Student: The target is small ribosomal subunit protein bS6 from Acidobacteriota, and the binder is a nanobody, numbered sequentially.

Target: MAEKRVYEVLFIVDPNTNDEELGRLSESFQQTVTEQGGAVVKVENLGRRTLAYKINHKSEGIYMLLEIEGTGREIAELERRMRVNDAVMRYMTVRVDRERKRAEKLRQRRARKASRRAKPVASAPTEAAEASEA

Starting nanobody: QVQLVETGGGLVQPGGSLRLSCTASGFTSIFRPPTWYRQAPGKQRELVAVIYIFTGGTNYTDSVRGRFTISRDNTKNMVYLQMNSLKPEDTAVYYCNVNGNDSWGQGTQVTVSS

Modelled complex:
């Protein structure tokens, strides 16, 4: 049975966008995902941030994050809509389900190891060493 | 962090109706749409219904589509779940929350039994 994939989609919105416009844009993208059969697991407004370099003569943007469960078809349509939206300055998608599974296994292994020892080494988790495979 | 309180659960017969309520303070100032979830004994918590703040759209899990209606009252920061034609498989603890919030309330028990 095919596993569901998990994606993080970051999109950067024109800094002159007010809260109502941002909300409508964000919710329109969320509805696009659900119309394609996916699920929006998380929505975050990461806030206004300075860009490392200017985009369209602007030095900042509003960072939004969507976490999406699906097959990938939802991502293709979502990115297509983001590409043509004048308010979206940039977007980036990263598939994260494999990285999370490896990080969870490592955390569980450390927890079992810690429970067998009186004093585990200070928690310096080897976070998902396989994250770059995605 | 948003605080959410669920009320309105109870015991009903199959085919009956209940209306759940959620205090939704903070929903209008964040971009996380209010969502009803449920968890039956021994099962994982599942999404039941979502209502979008700015577009007004809704979505439902397939097993409740056509029977449950999510709505909101912006003037009172309330979110509701009207549950009609209740079935025994709808028995669960119902929770109101937003996507990505790790804090859960106590929920409200819905029991559908003859």
């Amino acid at each position: 049975m095919a596993e569901k994939r998990v994606y993080e989609v970051l999109f950067i919105v024109d800094p002159n966008t007010n809260d109502e416009e941002l909300g409508r844009l964000s919710e329109s993208f969320q509805q696009t995902v659900t119309e394609q059969g996916g699920a929006v697991v998380k929505v975050e407004n990461l806030g206004r941030r300075t860009l490392a370099y200017k985009i369209n003569h602007k030095s900042e943007g509003i960072y939004m994050l969507l976490e999406i469960e699906g097959t990938g078809r939802e991502i293709a349509e979502l990115e297509r809509r983001m590409r043509v939206n004048d308010a979206v300055m940039r977007y980036m998608t990263v598939r994260v389900d494999r990285e999370r599974k490896r990080a969870e296994k490592l955390r569980q292994r450390r927890a079992r190891k810690a429970s067998r020892r009186a004093k585990p080494v200070a928690s310096a988790p080897t976070e998902a060493a396989e994250a770059s495979e995605a | 962090q948003v605080q959410l309180v669920e009320t309105g659960g109870g015991l009903v017969q199959p085919g009956g109706s209940l209306r759940l309520s959620c205090t939704a303070s903070g929903f209008t100032s964040i971009f996380r749409p209010p969502t009803w979830y449920r968890q039956a004994p021994g099962k994982q918590r599942e999404l039941v219904a979502v209502i979008y703040i700015f577009t007004g759209g809704t979505n439902y899990t397939d097993s409740v589509r056509g029977r449950f209606t999510i709505s909101r009252d912006n003037t009172k920061n309330m979110v509701y779940l009207q549950m009609n034609s209740l079935k025994p498989e709808d028995t669960a603890v119902y929770y109101c929350n937003v996507n990505g919030n790790d804090s859960w309330g106590q929920g409200t028990q819905v029991t559908v039994s003859s």

How does it sit?

Tutor: The structures and binding verdicts here all come from computation, not measurement. The binder's CDR2 lies along a target helix: Y52 against E27, Q30 and Q31, and F54 across E20, G23, R24 and E27. The backbone of binder residues 53 to 55 hydrogen-bonds to E27. In CDR1, F31 covers the target's D19, L22, G23 and N45, while R32 and CDR3's N99 reach a neighboring target strand. This design is our initial baseline.

Student: What does F54L do in the binder's CDR2?

Tutor: It is predicted to diminish binding, and the mutant has no reliable placement. Leucine is still hydrophobic, but may cover less of the helix than a flat ring does beside the target's tiny G23.

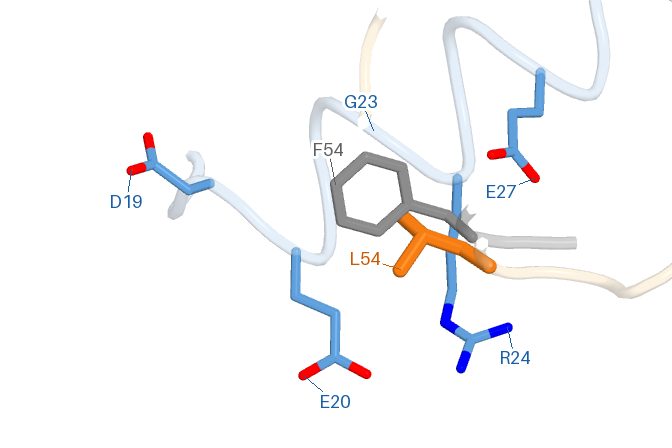
F54L near target E20, G23, R24 and E27, with the old side chain gray, the new one orange and target residues blue. In every panel, a dashed line is a polar contact in that particular model; only those that persist from model to model count as bonds in the text.

Student: How about I53K and F54D, with G100K in CDR3?

Tutor: The calculation disfavors them and finds no dependable arrangement. Aspartate replaces the ring with a negative charge near the target's acidic E20 and E27, a plausible problem, though the edits cannot be separated here.

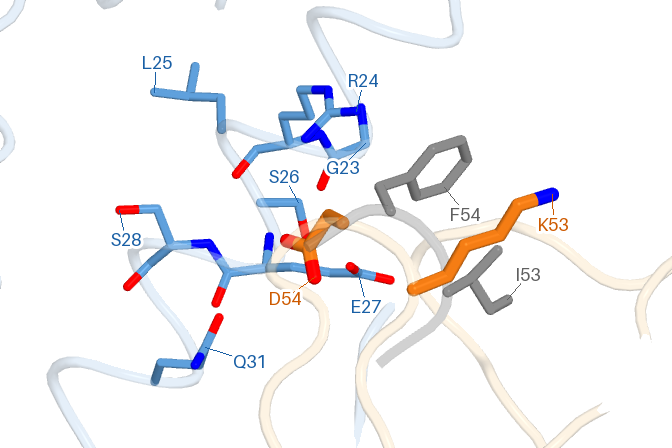
F54D and I53K, laid onto the earlier pose, near target R24 and E27.

Student: And F31G, R32G and I53L together?

Tutor: That mutant scores about level with the baseline, which stays. The glycines give up F31's contacts, along with R32's hydrogen bond to target V43 and salt bridge to E44. L53 keeps the backbone bond to E27. The contacts don't explain why such losses cost so little.

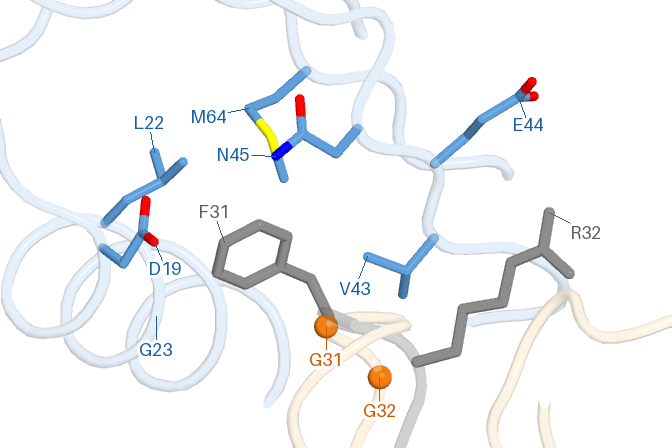
F31G and R32G beside target L22, V43, E44 and N45.

Student: What about P33V, Y52N and F54K?

Tutor: This mutant scores below the baseline, and its position is uncertain. P33 only grazes the target's Q30, but Y52 and F54 both lie against the helix, so trading their rings for polar groups may remove too much contact.

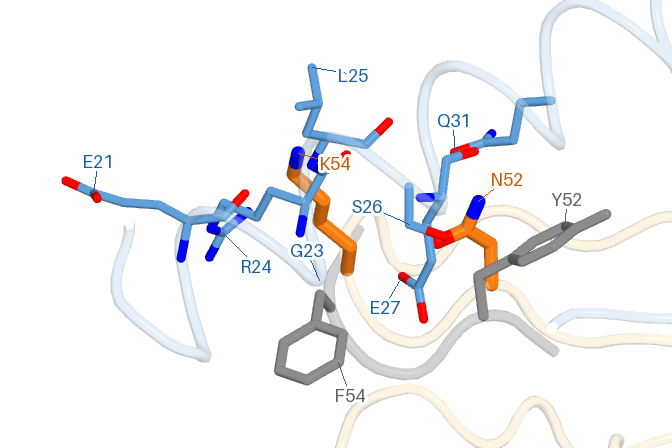
F54K and Y52N, laid onto the earlier pose, near target R24, E27 and Q31.

Student: Suppose we combine F31W, F54I and N59Y?

Tutor: Predicted binding is essentially unchanged, so none is kept. W31 trades target D19 for M64, and Y59 makes fuller contact with T34. I54 still covers G23, R24 and E27 but loses E20 and the backbone bond to R24. The R32 bond to V43 and the T55 bond to Q31 also disappear. Gains and losses may cancel.

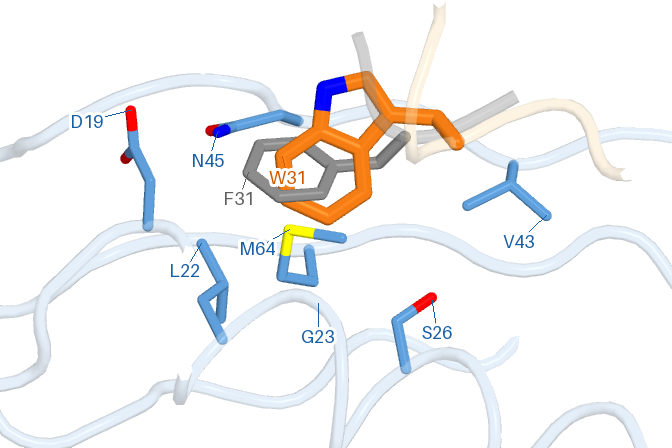
F31W among target L22, G23, N45 and M64.

Student: And F31L, Y52D and F54T?

Tutor: They are disfavored by the calculation, which cannot settle on a binding mode. Aromatic rings give way to smaller groups, and D52 would bring a negative charge toward the target's E27. No single edit can be blamed.

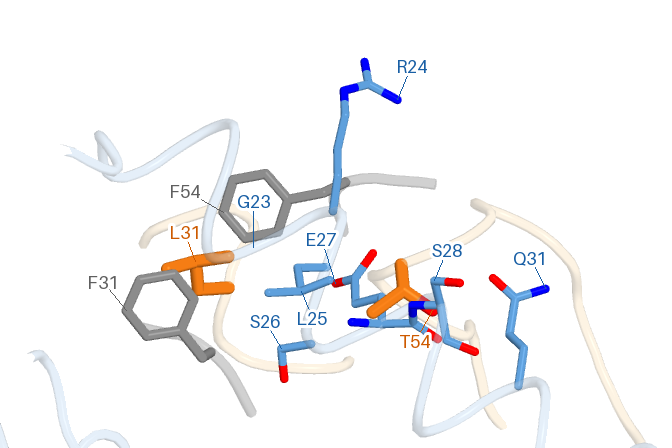
F31L and F54T, laid onto the earlier pose, near target G23, R24 and E27.

Student: What does T55S do in CDR2?

Tutor: It is predicted to diminish binding, leaving the placement in doubt. T55 rests against target E27 and hydrogen-bonds to Q31. Serine retains a hydroxyl, so threonine's methyl group or branched shape probably matters too.

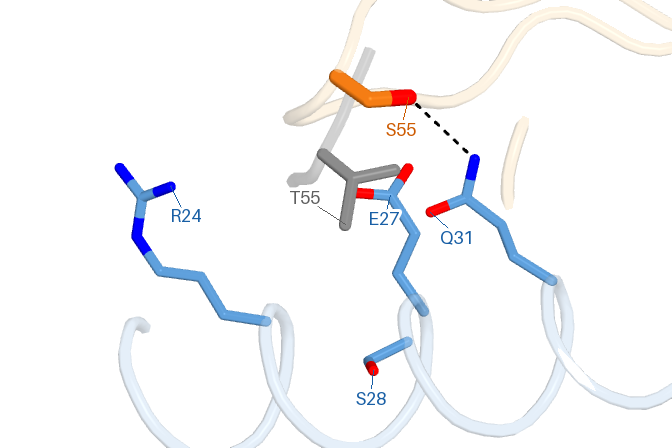
T55S beside target E27 and Q31.

Student: How do P33Y, G57R and G100L fare?

Tutor: They score below the baseline, with no trustworthy model of the complex. The original residues only skim the target: P33 at Q30, G57 at Q31, and G100 at V41 and K42. Larger replacements might crowd the interface or reshape the loops.

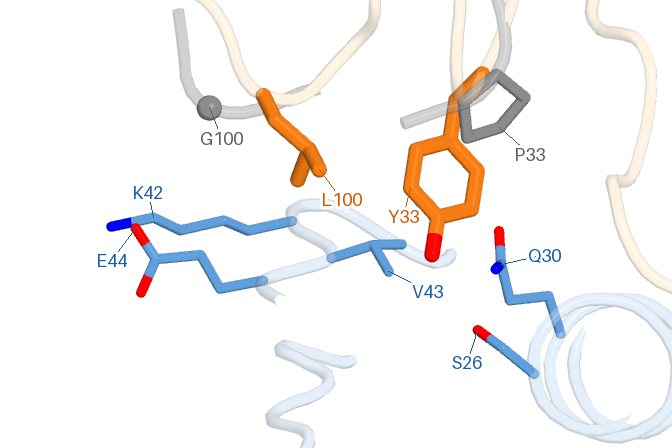
G100L and P33Y, laid onto the earlier pose, near target Q30 and K42.

Student: What about F54D alone?

Tutor: The calculation disfavors it, and no reliable pose emerges. So this edit suffices to cause a drop without the accompanying lysines. The target's R24 might attract aspartate, but apparently not enough to offset the lost ring and the neighboring glutamates.

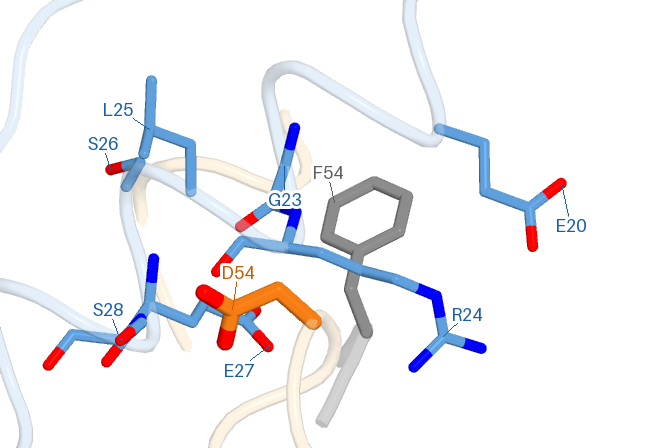
F54D, laid onto the earlier pose, near target E20, R24 and E27.

Student: And T55K?

Tutor: It scores below the baseline and cannot be placed with confidence. Lysine could in principle pair with target E27, but it lacks threonine's compact branching and hydroxyl. Together with serine's result, that suggests a specific fit.

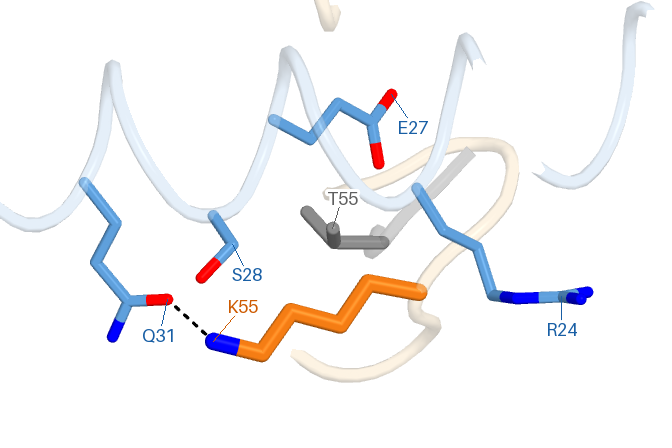
T55K near target R24, E27 and Q31.

Student: What happens with F54Q?

Tutor: Predicted binding diminishes, and the docking is again uncertain. Glutamine avoids aspartate's charge, yet its flexible, polar side chain seems a poor substitute for a ring lying over the target's G23 and the nonpolar stems of nearby side chains.

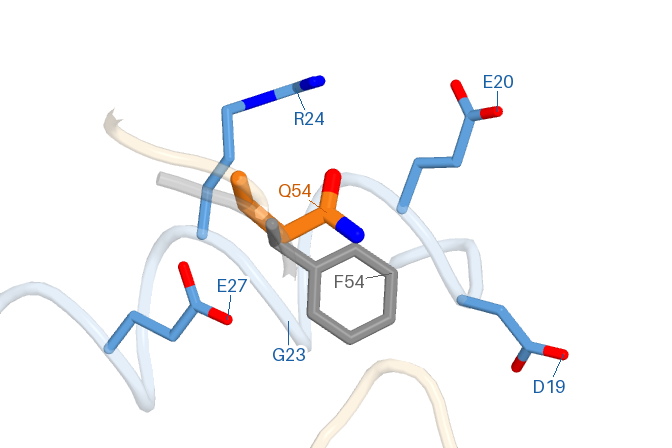
F54Q near target E20, G23, R24 and E27.

Student: And I53Q?

Tutor: It scores much like the baseline and is not carried forward. Q53 makes the same backbone hydrogen bond to target E27 as I53, and that bond needs no particular side-chain polarity.

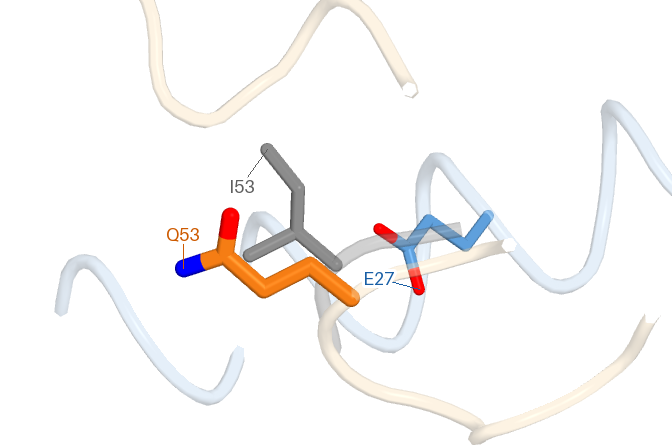
I53Q beside target E27.

Student: What does F54S do?

Tutor: It is disfavored by the calculation, with no clear position on the target. Serine is probably too small to cover the stretch from E20 to E27 that phenylalanine spans.

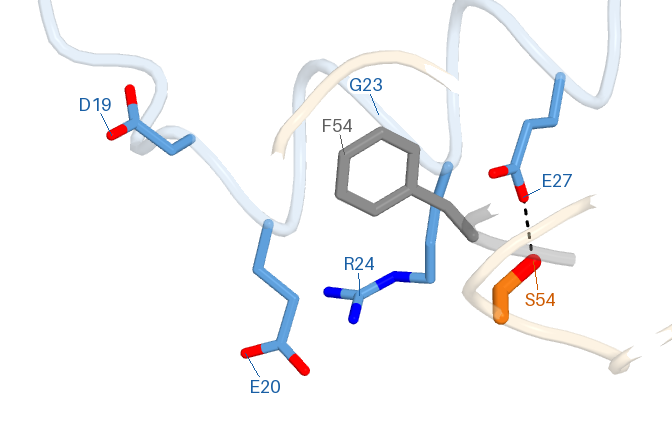
F54S near target E20, G23, R24 and E27.

Student: How about I53P?

Tutor: It is predicted to boost binding greatly and becomes the baseline. Proline has no backbone NH to donate, and position 53 now only brushes target E27 instead of hydrogen-bonding to it. Meanwhile the binder's T55 gains contact with R24. These changes alone hardly explain the size of the gain; proline may hold CDR2 in a shape that suits the helix.

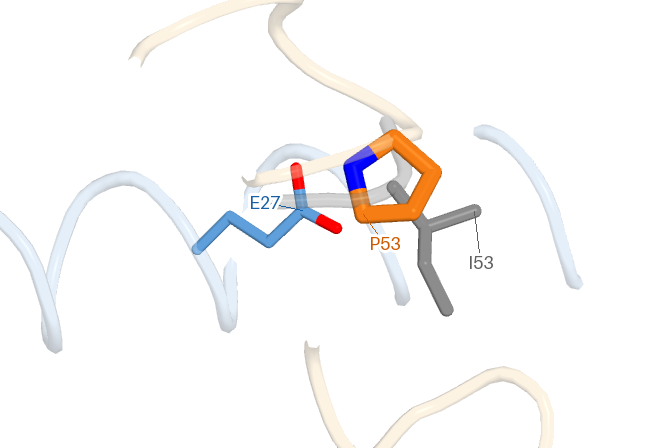
I53P beside target E27.

Student: With P53 in place, what does R32Q do in CDR1?

Tutor: The calculation favors it, so it joins the baseline. Q32 preserves arginine's hydrogen bond to the backbone of target V43 and also nestles against that residue. Elsewhere, binder F31 reaches M64, Y52 hydrogen-bonds to T34, and N101 meets V41. A shorter, neutral side chain may let the binder settle closer.

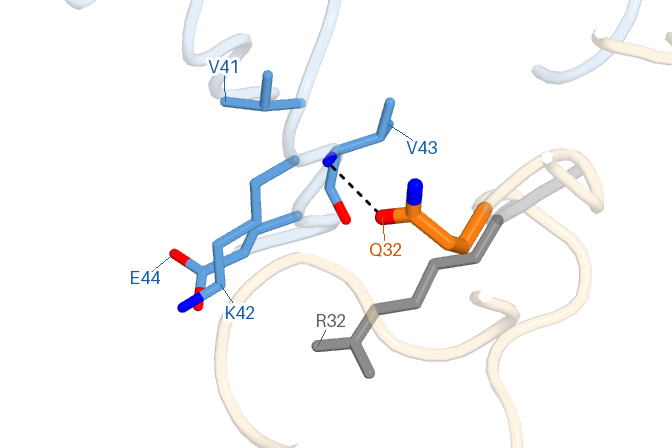
R32Q beside target K42, V43 and E44.

Student: What about I30K in CDR1, with N99I and N101G in CDR3?

Tutor: This mutant scores above the baseline and replaces it. K30 keeps isoleucine's contact with target D19 and adds a salt bridge. N99 makes no consistent contact in the preceding baseline, whereas I99 lies along V40, V41, K42 and V43, a valine-rich strand suited to a hydrophobic partner. G101 gives up V41, and the F31–M64 contact and the Q32–V43 and Y52–T34 bonds vanish. The new contacts plausibly outweigh these losses, but the credit belongs to the set.

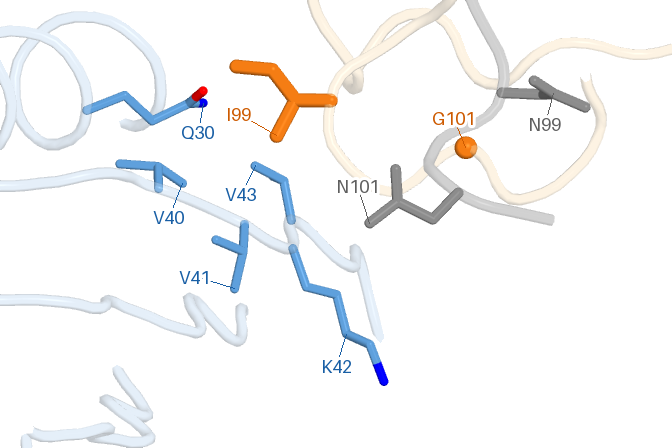
N99I and N101G near target V40 to V43, with the old binder laid onto the new pose.

Student: And K30I, F54L and I99N?

Tutor: They are predicted to diminish binding sharply, so the baseline stands. I30 still touches target D19 but has no salt bridge, and L54 stays on the helix but loses E20. N99 swaps broad strand contact for hydrogen bonds to Q30 and the V40 backbone, while Q32 regains its V43 bond. Those bonds apparently cannot compensate, though each edit's share is unknown.

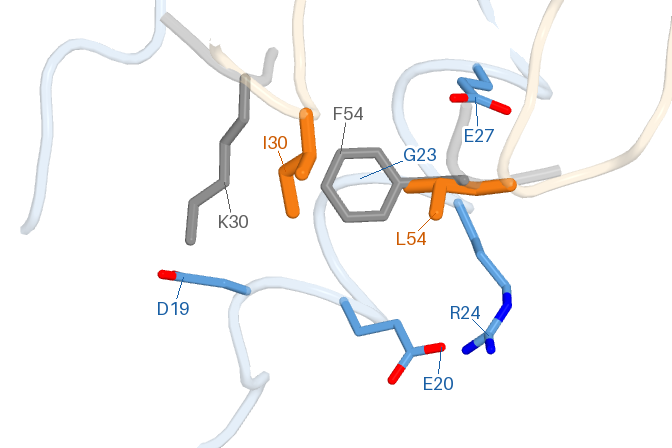
F54L and K30I near target D19, E20, R24 and E27.

Student: What of P33I, I99V and G100M?

Tutor: That mutant scores far below the baseline and lacks a dependable pose. P33 now rests against target Q30, valine would offer the strand less surface than I99, and methionine adds bulk where G100 skims V41 and K42. Replacing proline and glycine could also alter the loops; any of these may contribute.

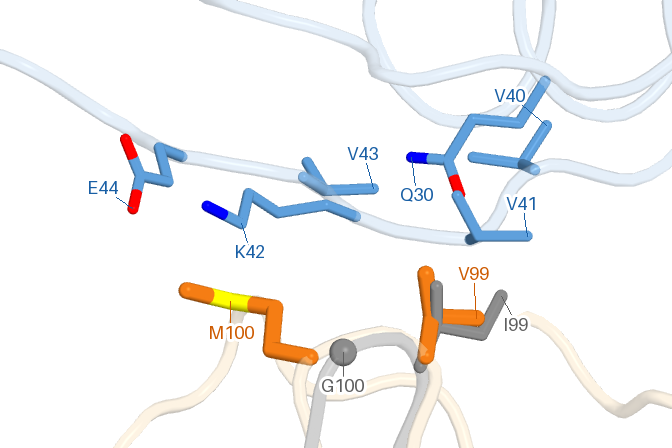
I99V and G100M near target V40, V41, K42 and V43.

Student: Which design is best overall?

Tutor: The one carrying I30K, R32Q, I53P, N99I and N101G. It scores far above the start, and its interface is predicted with confidence.

Final nanobody: QVQLVETGGGLVQPGGSLRLSCTASGFTSKFQPPTWYRQAPGKQRELVAVIYPFTGGTNYTDSVRGRFTISRDNTKNMVYLQMNSLKPEDTAVYYCNVIGGDSWGQGTQVTVSS

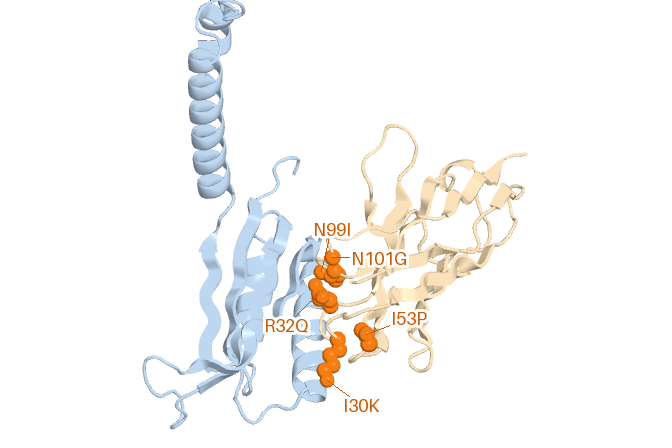
The whole final complex, with the target pale blue, the binder pale orange and the changed side chains as orange spheres.

Student: So what does this target want from a binder?

Tutor: The predictions favor a CDR2 fitted to the target helix: proline at 53, phenylalanine at 54 over E20, G23, R24 and E27, and threonine at 55 bonding to E27 and Q31. Y52 also lies on the helix, though no mutant isolates its role. Glutamine is favored over arginine at 32. As part of a set, so are a positive residue at 30 facing target D19 and a hydrophobic isoleucine at 99 along V40 to V43. F31 makes broad contact but appears replaceable in the starting design.

The predictions argue against polar or charged residues at 54, and against leucine there, although isoleucine is tolerated alongside other edits. They also disfavor serine or lysine at 55 and, less certainly, replacing P33 or enlarging G100, which change only in combinations.